# Editing a minibinder against a DUF1904 family protein

The target is a DUF1904 family protein from Aerococcaceae.

Target sequence: MILVPQLIFKGVKAEEVAQLSASLPTELSRLTDTPEDYFTFELVTSLFFNQGNQVAMYPLIEIKQFNRGLTVEQAMAKLIQAAICELGYQECEVYFTHIDKENYYE

Starting binder: GKKIKIIEFGNYLFLKIEGEDEKGEYDFTAYTIQSQKSKKDKNVYNAILLLRKKGEQYVALIDFNVKTLEYKMVIIGKLEEVDVEKLAKKIFN

Co-folded model of the target and the binder:
Amino acid sequence: MILVPQLIFKGVKAEEVAQLSASLPTELSRLTDTPEDYFTFELVTSLFFNQGNQVAMYPLIEIKQFNRGLTVEQAMAKLIQAAICELGYQECEVYFTHIDKENYYE
Amino acid sequence: GKKIKIIEFGNYLFLKIEGEDEKGEYDFTAYTIQSQKSKKDKNVYNAILLLRKKGEQYVALIDFNVKTLEYKMVIIGKLEEVDVEKLAKKIFN
């Protein structure tokens, strides 16, 4: 069974991740039939560069989880994109990294 | 009643719809999976929704008018019984 969806944020602020960690689990739990406390929220501080210059980055969110199928994952991505948009960002990229069950130890 | 959250970005419409039963208790929640602005009416979006009701997941279609807030929603079937990619090709072609 699915045990730990991990949401990894880049290009946003720590206070924003804190806010999202309070609101998103309810909606994600409804979409995935996964307990709210299984969702983890991580901010990764990153520097971005383009052609020799440090540049700003748009919000980039990686979701590490077991494969939940295309339809459910599309709904998760759109929910997250909408939440980021509500914070005032004009764009948000979301992608999934699927964990191999044989490589997961709890 | 129903609570509706609407967020437009680009040609995409995010919808979250929460419905109540006759007793005013939680009945279902629906979320946009895919959407496209209608070619016939710029105020209308056609969308496919993932809907959760009584522990089951369904696929639904909606035509939603962002100006009038009027909509028509039809449940197509349970998630495991609907080929969402094939449905999207028919609806958004």

Every structure and change in binding described here is computed, not measured.

## Round 1

Does Phe14→Trp/Glu85→Gln cost the binder anything?

Prediction: No, it brings a gain, and this becomes the current lead.

On the binder's second strand, Trp14 covers the same target residues as phenylalanine: Lys78, Leu79 and Ala82. Its larger ring may fill this helical patch better. Binder helix position 85 loosens its contact with target Leu70, while binder Tyr31 picks up target Arg30. Neither edit can be credited alone.

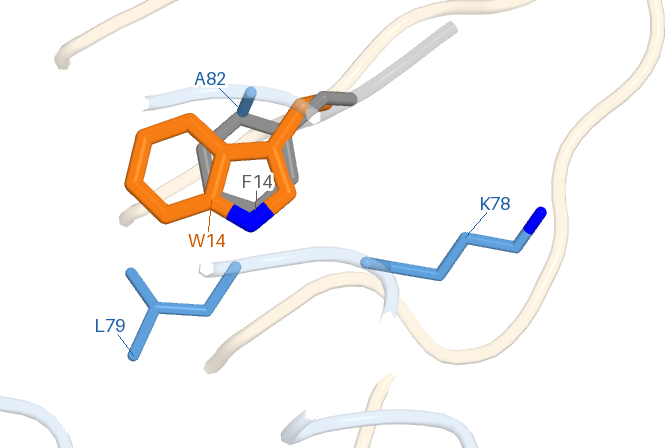
Phe14→Trp beside target Lys78, Leu79 and Ala82, with the old side chain gray, the new one orange and target residues blue. In every panel, a dashed line is a polar contact in that particular model; only those that persist from model to model count as bonds in the text.

## Round 2

Would Ile33→Val give a better binder?

Prediction: Yes, a far better one, which takes over as the current lead.

Both side chains rest against target Thr71 and Gln74 from the third strand. A backbone hydrogen bond to Gln74 disappears, as does binder Ile7's contact with target Cys85, so the contacts do not explain the gain. The smaller valine may simply fit more comfortably.

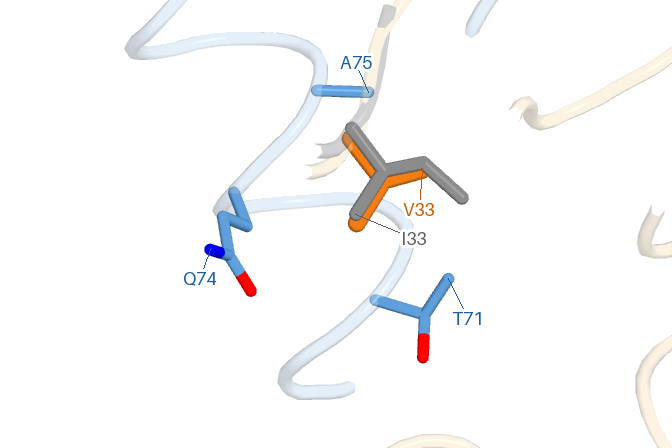
Ile33→Val with target Thr71, Gln74 and Ala75.

## Round 3

Does Lys5→His/Tyr31→Val help the binder stick?

Prediction: No, binding gets much worse.

On the first strand, Lys5's salt bridge to target Glu86 gives way to a hydrogen bond. On the third, Tyr31 hydrogen-bonds to target Glu27 and lies against Glu27, Arg30 and Leu31, whereas the short valine only grazes the surface. Either loss could matter.

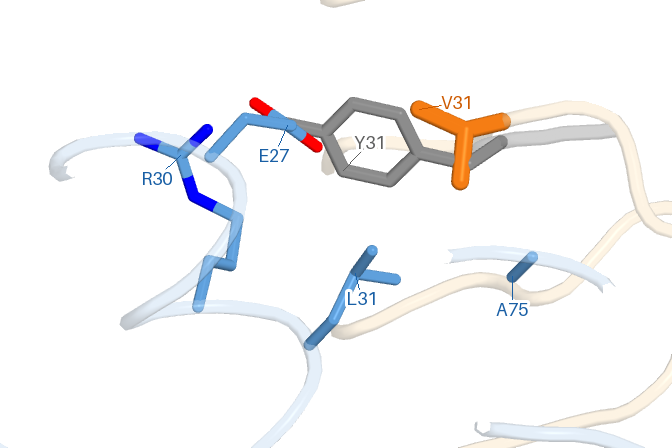
Tyr31→Val with target Glu27, Arg30, Leu31 and Ala75.

## Round 4

Which way does binding move with Glu18→Asp?

Prediction: It stays about flat, so the edit is not kept.

Both acids form a salt bridge from the second strand to target Arg30, whose long, flexible side chain can probably accommodate a shorter partner.

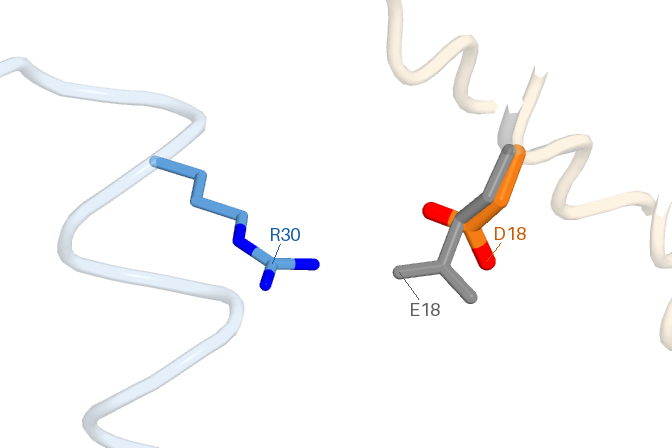
Glu18→Asp with target Arg30.

## Round 5

How does binding shift, if at all, with Phe9→Tyr?

Prediction: It hardly shifts, and the current lead stays.

Phe9, on the first strand, contacts target Gln81, Ala82 and Cys85. Tyrosine keeps only Cys85, suggesting that the ring's other contacts contribute little.

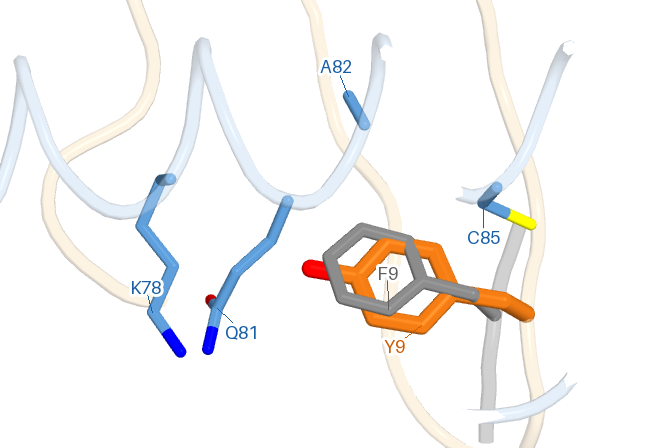
Phe9→Tyr with target Lys78, Gln81, Ala82 and Cys85.

## Round 6

Does Trp14→Tyr/Val33→Ile bind less or more avidly than the current lead?

Prediction: Far less avidly.

Tyr14 still meets target Lys78, Leu79 and Ala82, and Ile33 still meets target Thr71 and Gln74, with mixed gains and losses elsewhere. Restoring isoleucine reverses round 2, making it a likely contributor; the smaller ring's share is unknown.

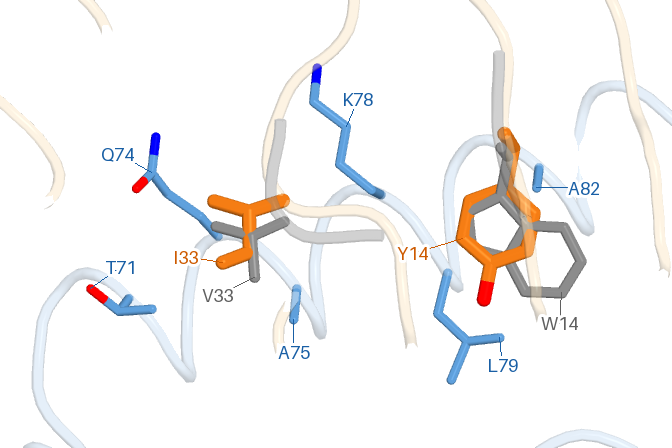
Trp14→Tyr/Val33→Ile with target Thr71, Gln74, Ala75, Lys78, Leu79 and Ala82.

## Round 7

Is there a binding penalty for Lys5→Glu?

Prediction: Yes, a large one.

The salt bridge to target Glu86 vanishes, and the glutamate finds no lasting partner. Since this edit comes alone, it suggests that position 5 benefits from a positive charge facing that acid.

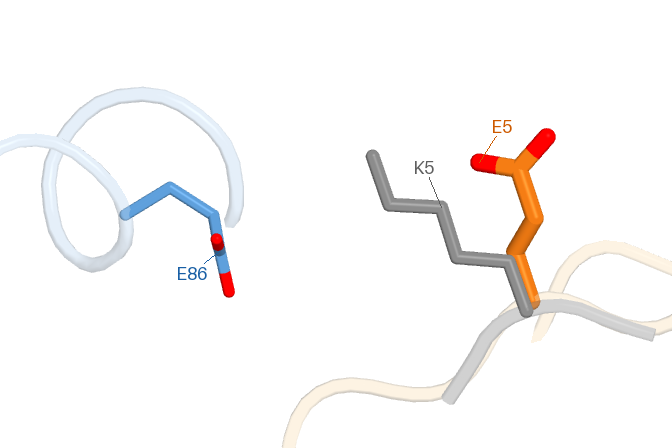
Lys5→Glu with target Glu86.

## Round 8

Would choosing Ile7→Gln improve on the current lead?

Prediction: No, it gives a far worse binder.

Ile7 sits on the first strand against target Ala82 and Glu86. With glutamine, the binder cannot be placed reliably, so its new contacts are unknown. A polar amide plausibly suits the surface around alanine poorly.

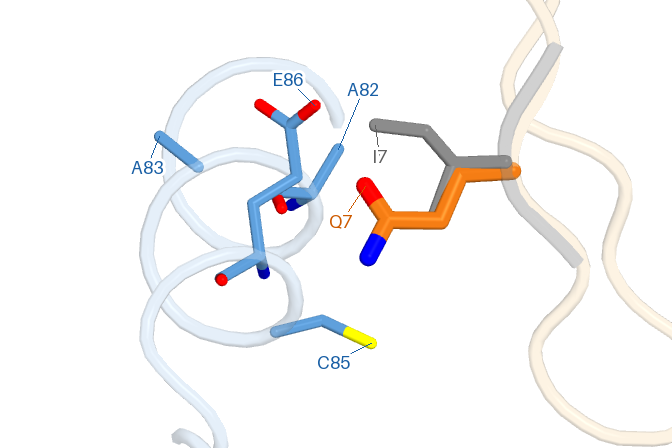
Ile7→Gln laid onto the earlier design's pose, with target Ala82, Ala83, Cys85 and Glu86.

## Round 9

Does the binder hold on better with Leu50→Lys?

Prediction: No, it holds much less well.

Leu50, on the fourth strand, makes a hydrophobic contact with target Val72. The lysine variant has no dependable binding position, perhaps because a charge there would lose water without gaining a partner.

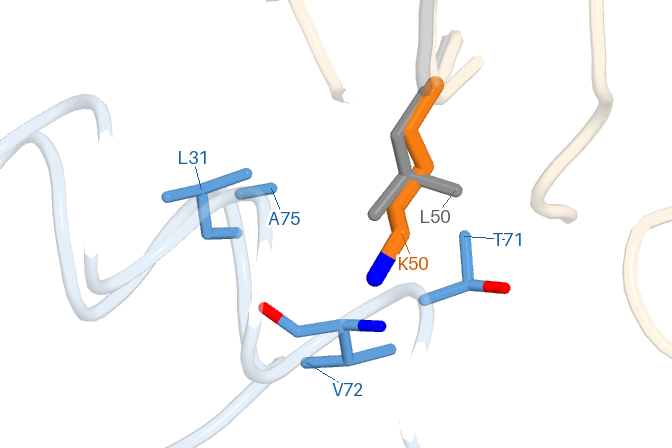
Leu50→Lys laid onto the earlier design's pose, with target Leu31, Thr71, Val72 and Ala75.

## Round 10

In which direction does Glu8→Tyr take binding?

Prediction: Essentially nowhere, and the edit is dropped.

Either residue only brushes target Cys85, although binder Ile7 regains contact with that cysteine. Neighboring strand side chains point opposite ways, so position 8 probably faces away from the target.

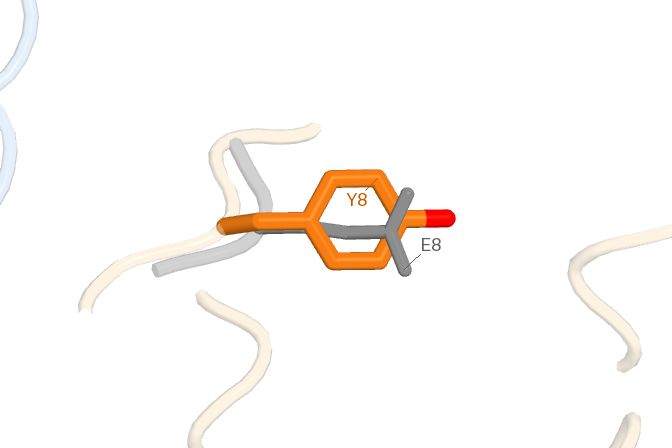
Glu8→Tyr, with no target residue near enough to draw.

## Round 11

What shift in binding, if any, follows Thr29→Asp/Val33→Lys?

Prediction: A steep downward one.

In the current lead, third-strand Thr29 skims target Arg30, and Val33 sits against target Thr71 and Gln74. The variant's placement is uncertain. A long, charged lysine may not fit where valine does, but the aspartate could also be responsible.

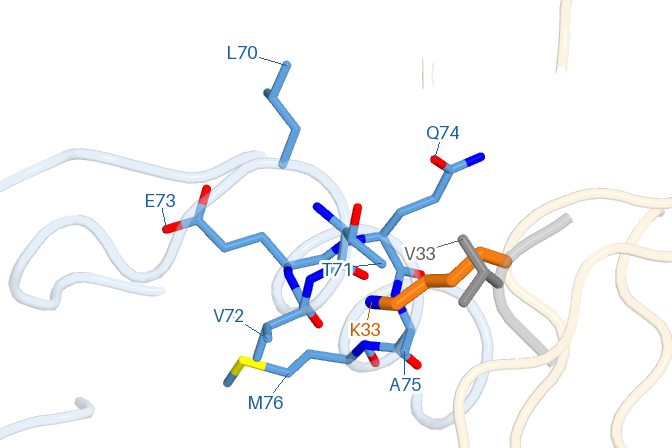
Val33→Lys laid onto the earlier design's pose, with target residues Leu70 through Met76.

## Round 12

Is Phe9→Ile/Tyr12→Glu less or more avid than the current lead?

Prediction: More avid, and it becomes the current lead.

Ile9 keeps target Ala82 and Cys85 while giving up Gln81. On the second strand, Tyr12 has no persistent contact, but Glu12 forms a salt bridge with target Lys78. That pairing is an appealing explanation, though the two edits are not tested separately.

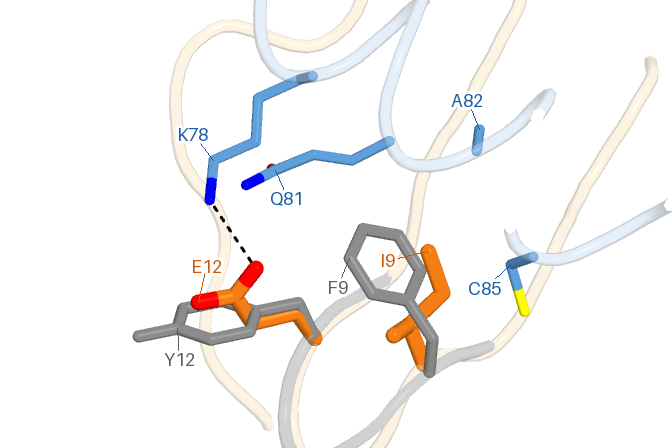
Phe9→Ile/Tyr12→Glu with target Lys78, Gln81, Ala82 and Cys85.

## Round 13

Does binding pay a price for Ile7→Val/Trp14→Met?

Prediction: Yes, it weakens.

Val7 retains target Ala82 and Glu86, and Met14 retains target Lys78, Leu79 and Ala82. Binder Ile9 and Tyr31 even add contacts, so lost partners are not the explanation. The smaller side chains may cover the same surface less fully.

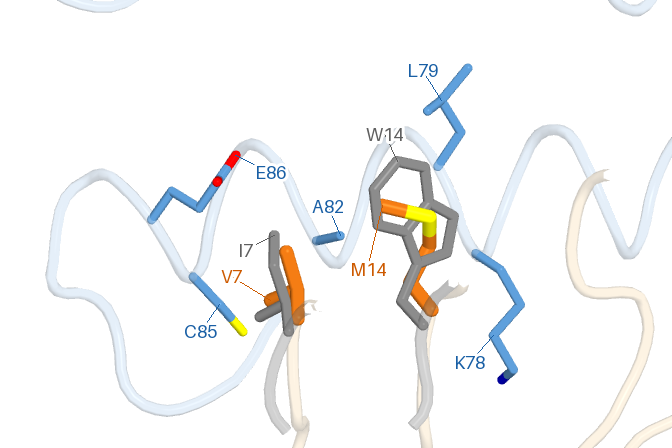
Ile7→Val/Trp14→Met with target Lys78, Leu79, Ala82, Cys85 and Glu86.

## Round 14

Would Lys5→Tyr/Leu79→Gly make for a better binder?

Prediction: No, a worse one.

Tyrosine loses the salt bridge to target Glu86. Glycine removes the side chain with which a binder loop touches target Thr71. Binder Val33 also leaves that threonine as Leu50 reaches it, and binder Glu18 approaches the like-charged target Glu27. Both edits may contribute.

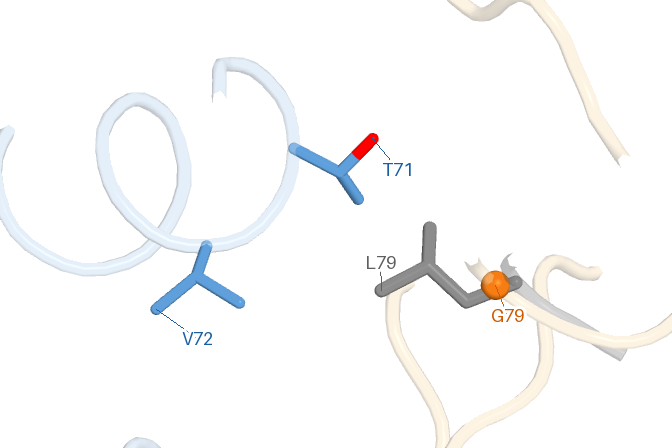
Binder Leu79→Gly with target Thr71 and Val72.

## Round 15

Does Lys5→Asn/Val33→Leu strengthen the binder's grip?

Prediction: No, the grip weakens sharply.

Asn5 gives up the salt bridge to target Glu86. Leu33 adds contact with target Ala75 and a backbone hydrogen bond to target Gln74, while binder Val84 loses target Thr71. Leucine may crowd the site, but the missing charge could also account for the drop.

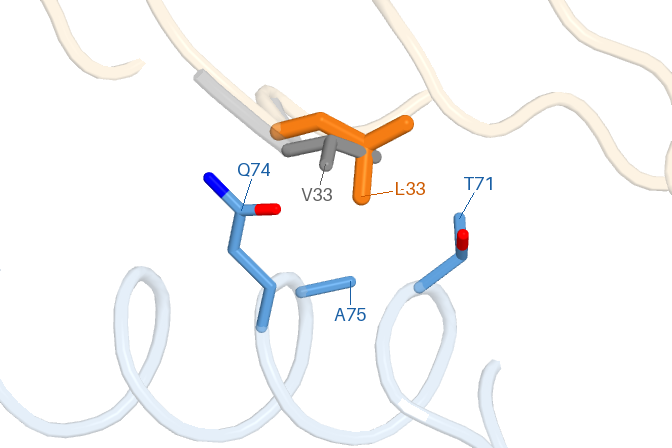
Val33→Leu with target Thr71, Gln74 and Ala75.

## Round 16

Where does binding go with Lys16→Arg/Leu50→Glu?

Prediction: Far downward.

Second-strand Lys16 pairs with target Glu27, close to the positive target Arg30, and Leu50 touches target Val72. The variant yields no trustworthy arrangement. A charge at position 50 is suspect after round 9, leaving arginine's own effect unresolved.

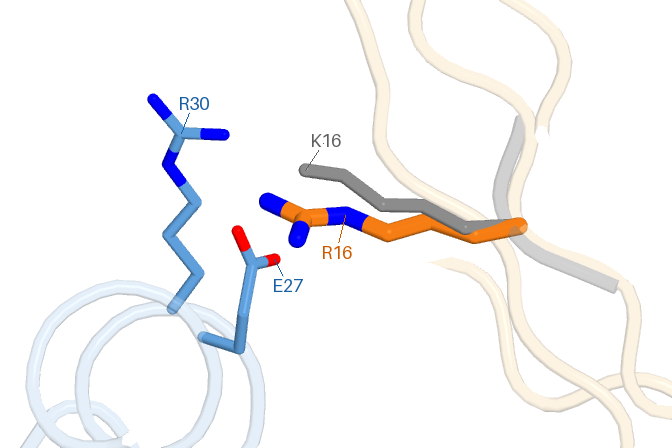
Lys16→Arg laid onto the earlier design's pose, with target Glu27 and Arg30.

## Round 17

Does Thr32→Glu/Gln57→Asn shift binding, and how?

Prediction: It shifts strongly downward.

Third-strand Thr32 lightly touches target Ala75 and Lys78; glutamate lies against Lys78 without forming a salt bridge. On the fifth strand, shortening Gln57 removes a faint contact with target Leu31 and keeps one with Val72. These small changes do not explain so large a loss.

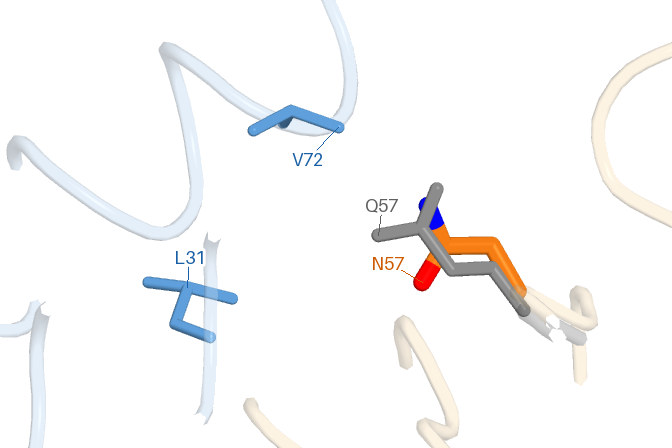
Gln57→Asn with target Leu31 and Val72.

## Round 18

How avidly does Gln34→Met/Arg52→Tyr bind compared with the current lead?

Prediction: About equally, so the current lead stays.

Third-strand Met34 makes fuller contact with target Gln74. On the fourth strand, Tyr52 gives up arginine's salt bridge to target Asp33 and hydrogen bond to the target Arg30 backbone, leaning on Arg30 instead. Binder Thr29 and Tyr31 also gain interactions with that arginine, which may offset the losses.

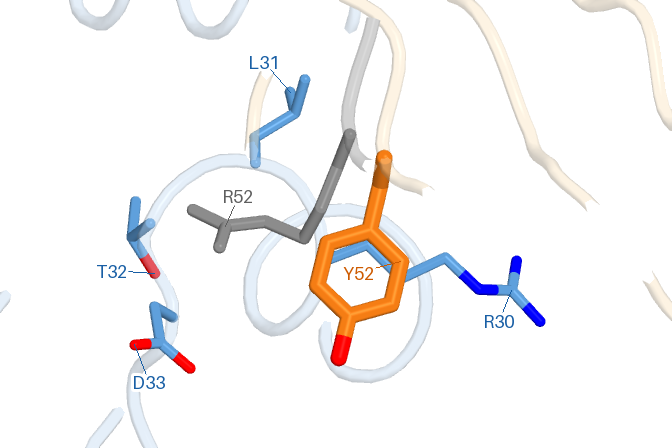
Arg52→Tyr with target Arg30, Leu31, Thr32 and Asp33.

## What this target wants

The best design comes from round 12 and carries Phe9→Ile/Tyr12→Glu/Phe14→Trp/Ile33→Val/Glu85→Gln. Its interface is modelled with confidence, and it is predicted to bind far better than the start.

Final binder: GKKIKIIEIGNELWLKIEGEDEKGEYDFTAYTVQSQKSKKDKNVYNAILLLRKKGEQYVALIDFNVKTLEYKMVIIGKLEEVDVQKLAKKIFN

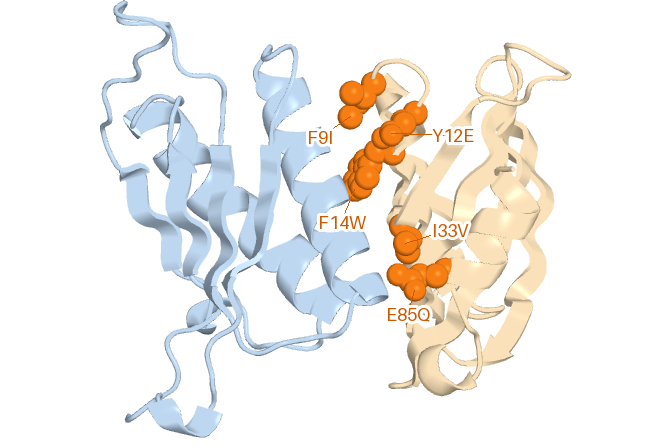
The whole final complex, with the target pale blue, the binder pale orange and side chains that differ from the start as orange spheres.

The predictions favor hydrophobic strand residues laid against the target's helices. Single edits support binder Ile7 against target Ala82, Leu50 against target Val72, and a compact Val33 against target Thr71 and Gln74. Paired edits suggest keeping binder Trp14 over target Lys78, Leu79 and Ala82, and Tyr31 beside target Glu27, Arg30 and Leu31. Binder Leu79 and Val84 add cover at target Thr71.

Around these contacts, the predictions favor complementary charges, most clearly binder Lys5 opposite target Glu86. The best design also pairs binder Glu12 with target Lys78, Lys16 with target Glu27, and Glu18 with target Arg30, where aspartate serves about as well. Binder positions 8 and 9 tolerate some variation, and Arg52 can be replaced, at least alongside Met34.

The changes to avoid, by these predictions, are losing the positive charge at binder position 5, putting polar or charged groups at 7 or 50, and going larger than valine at 33.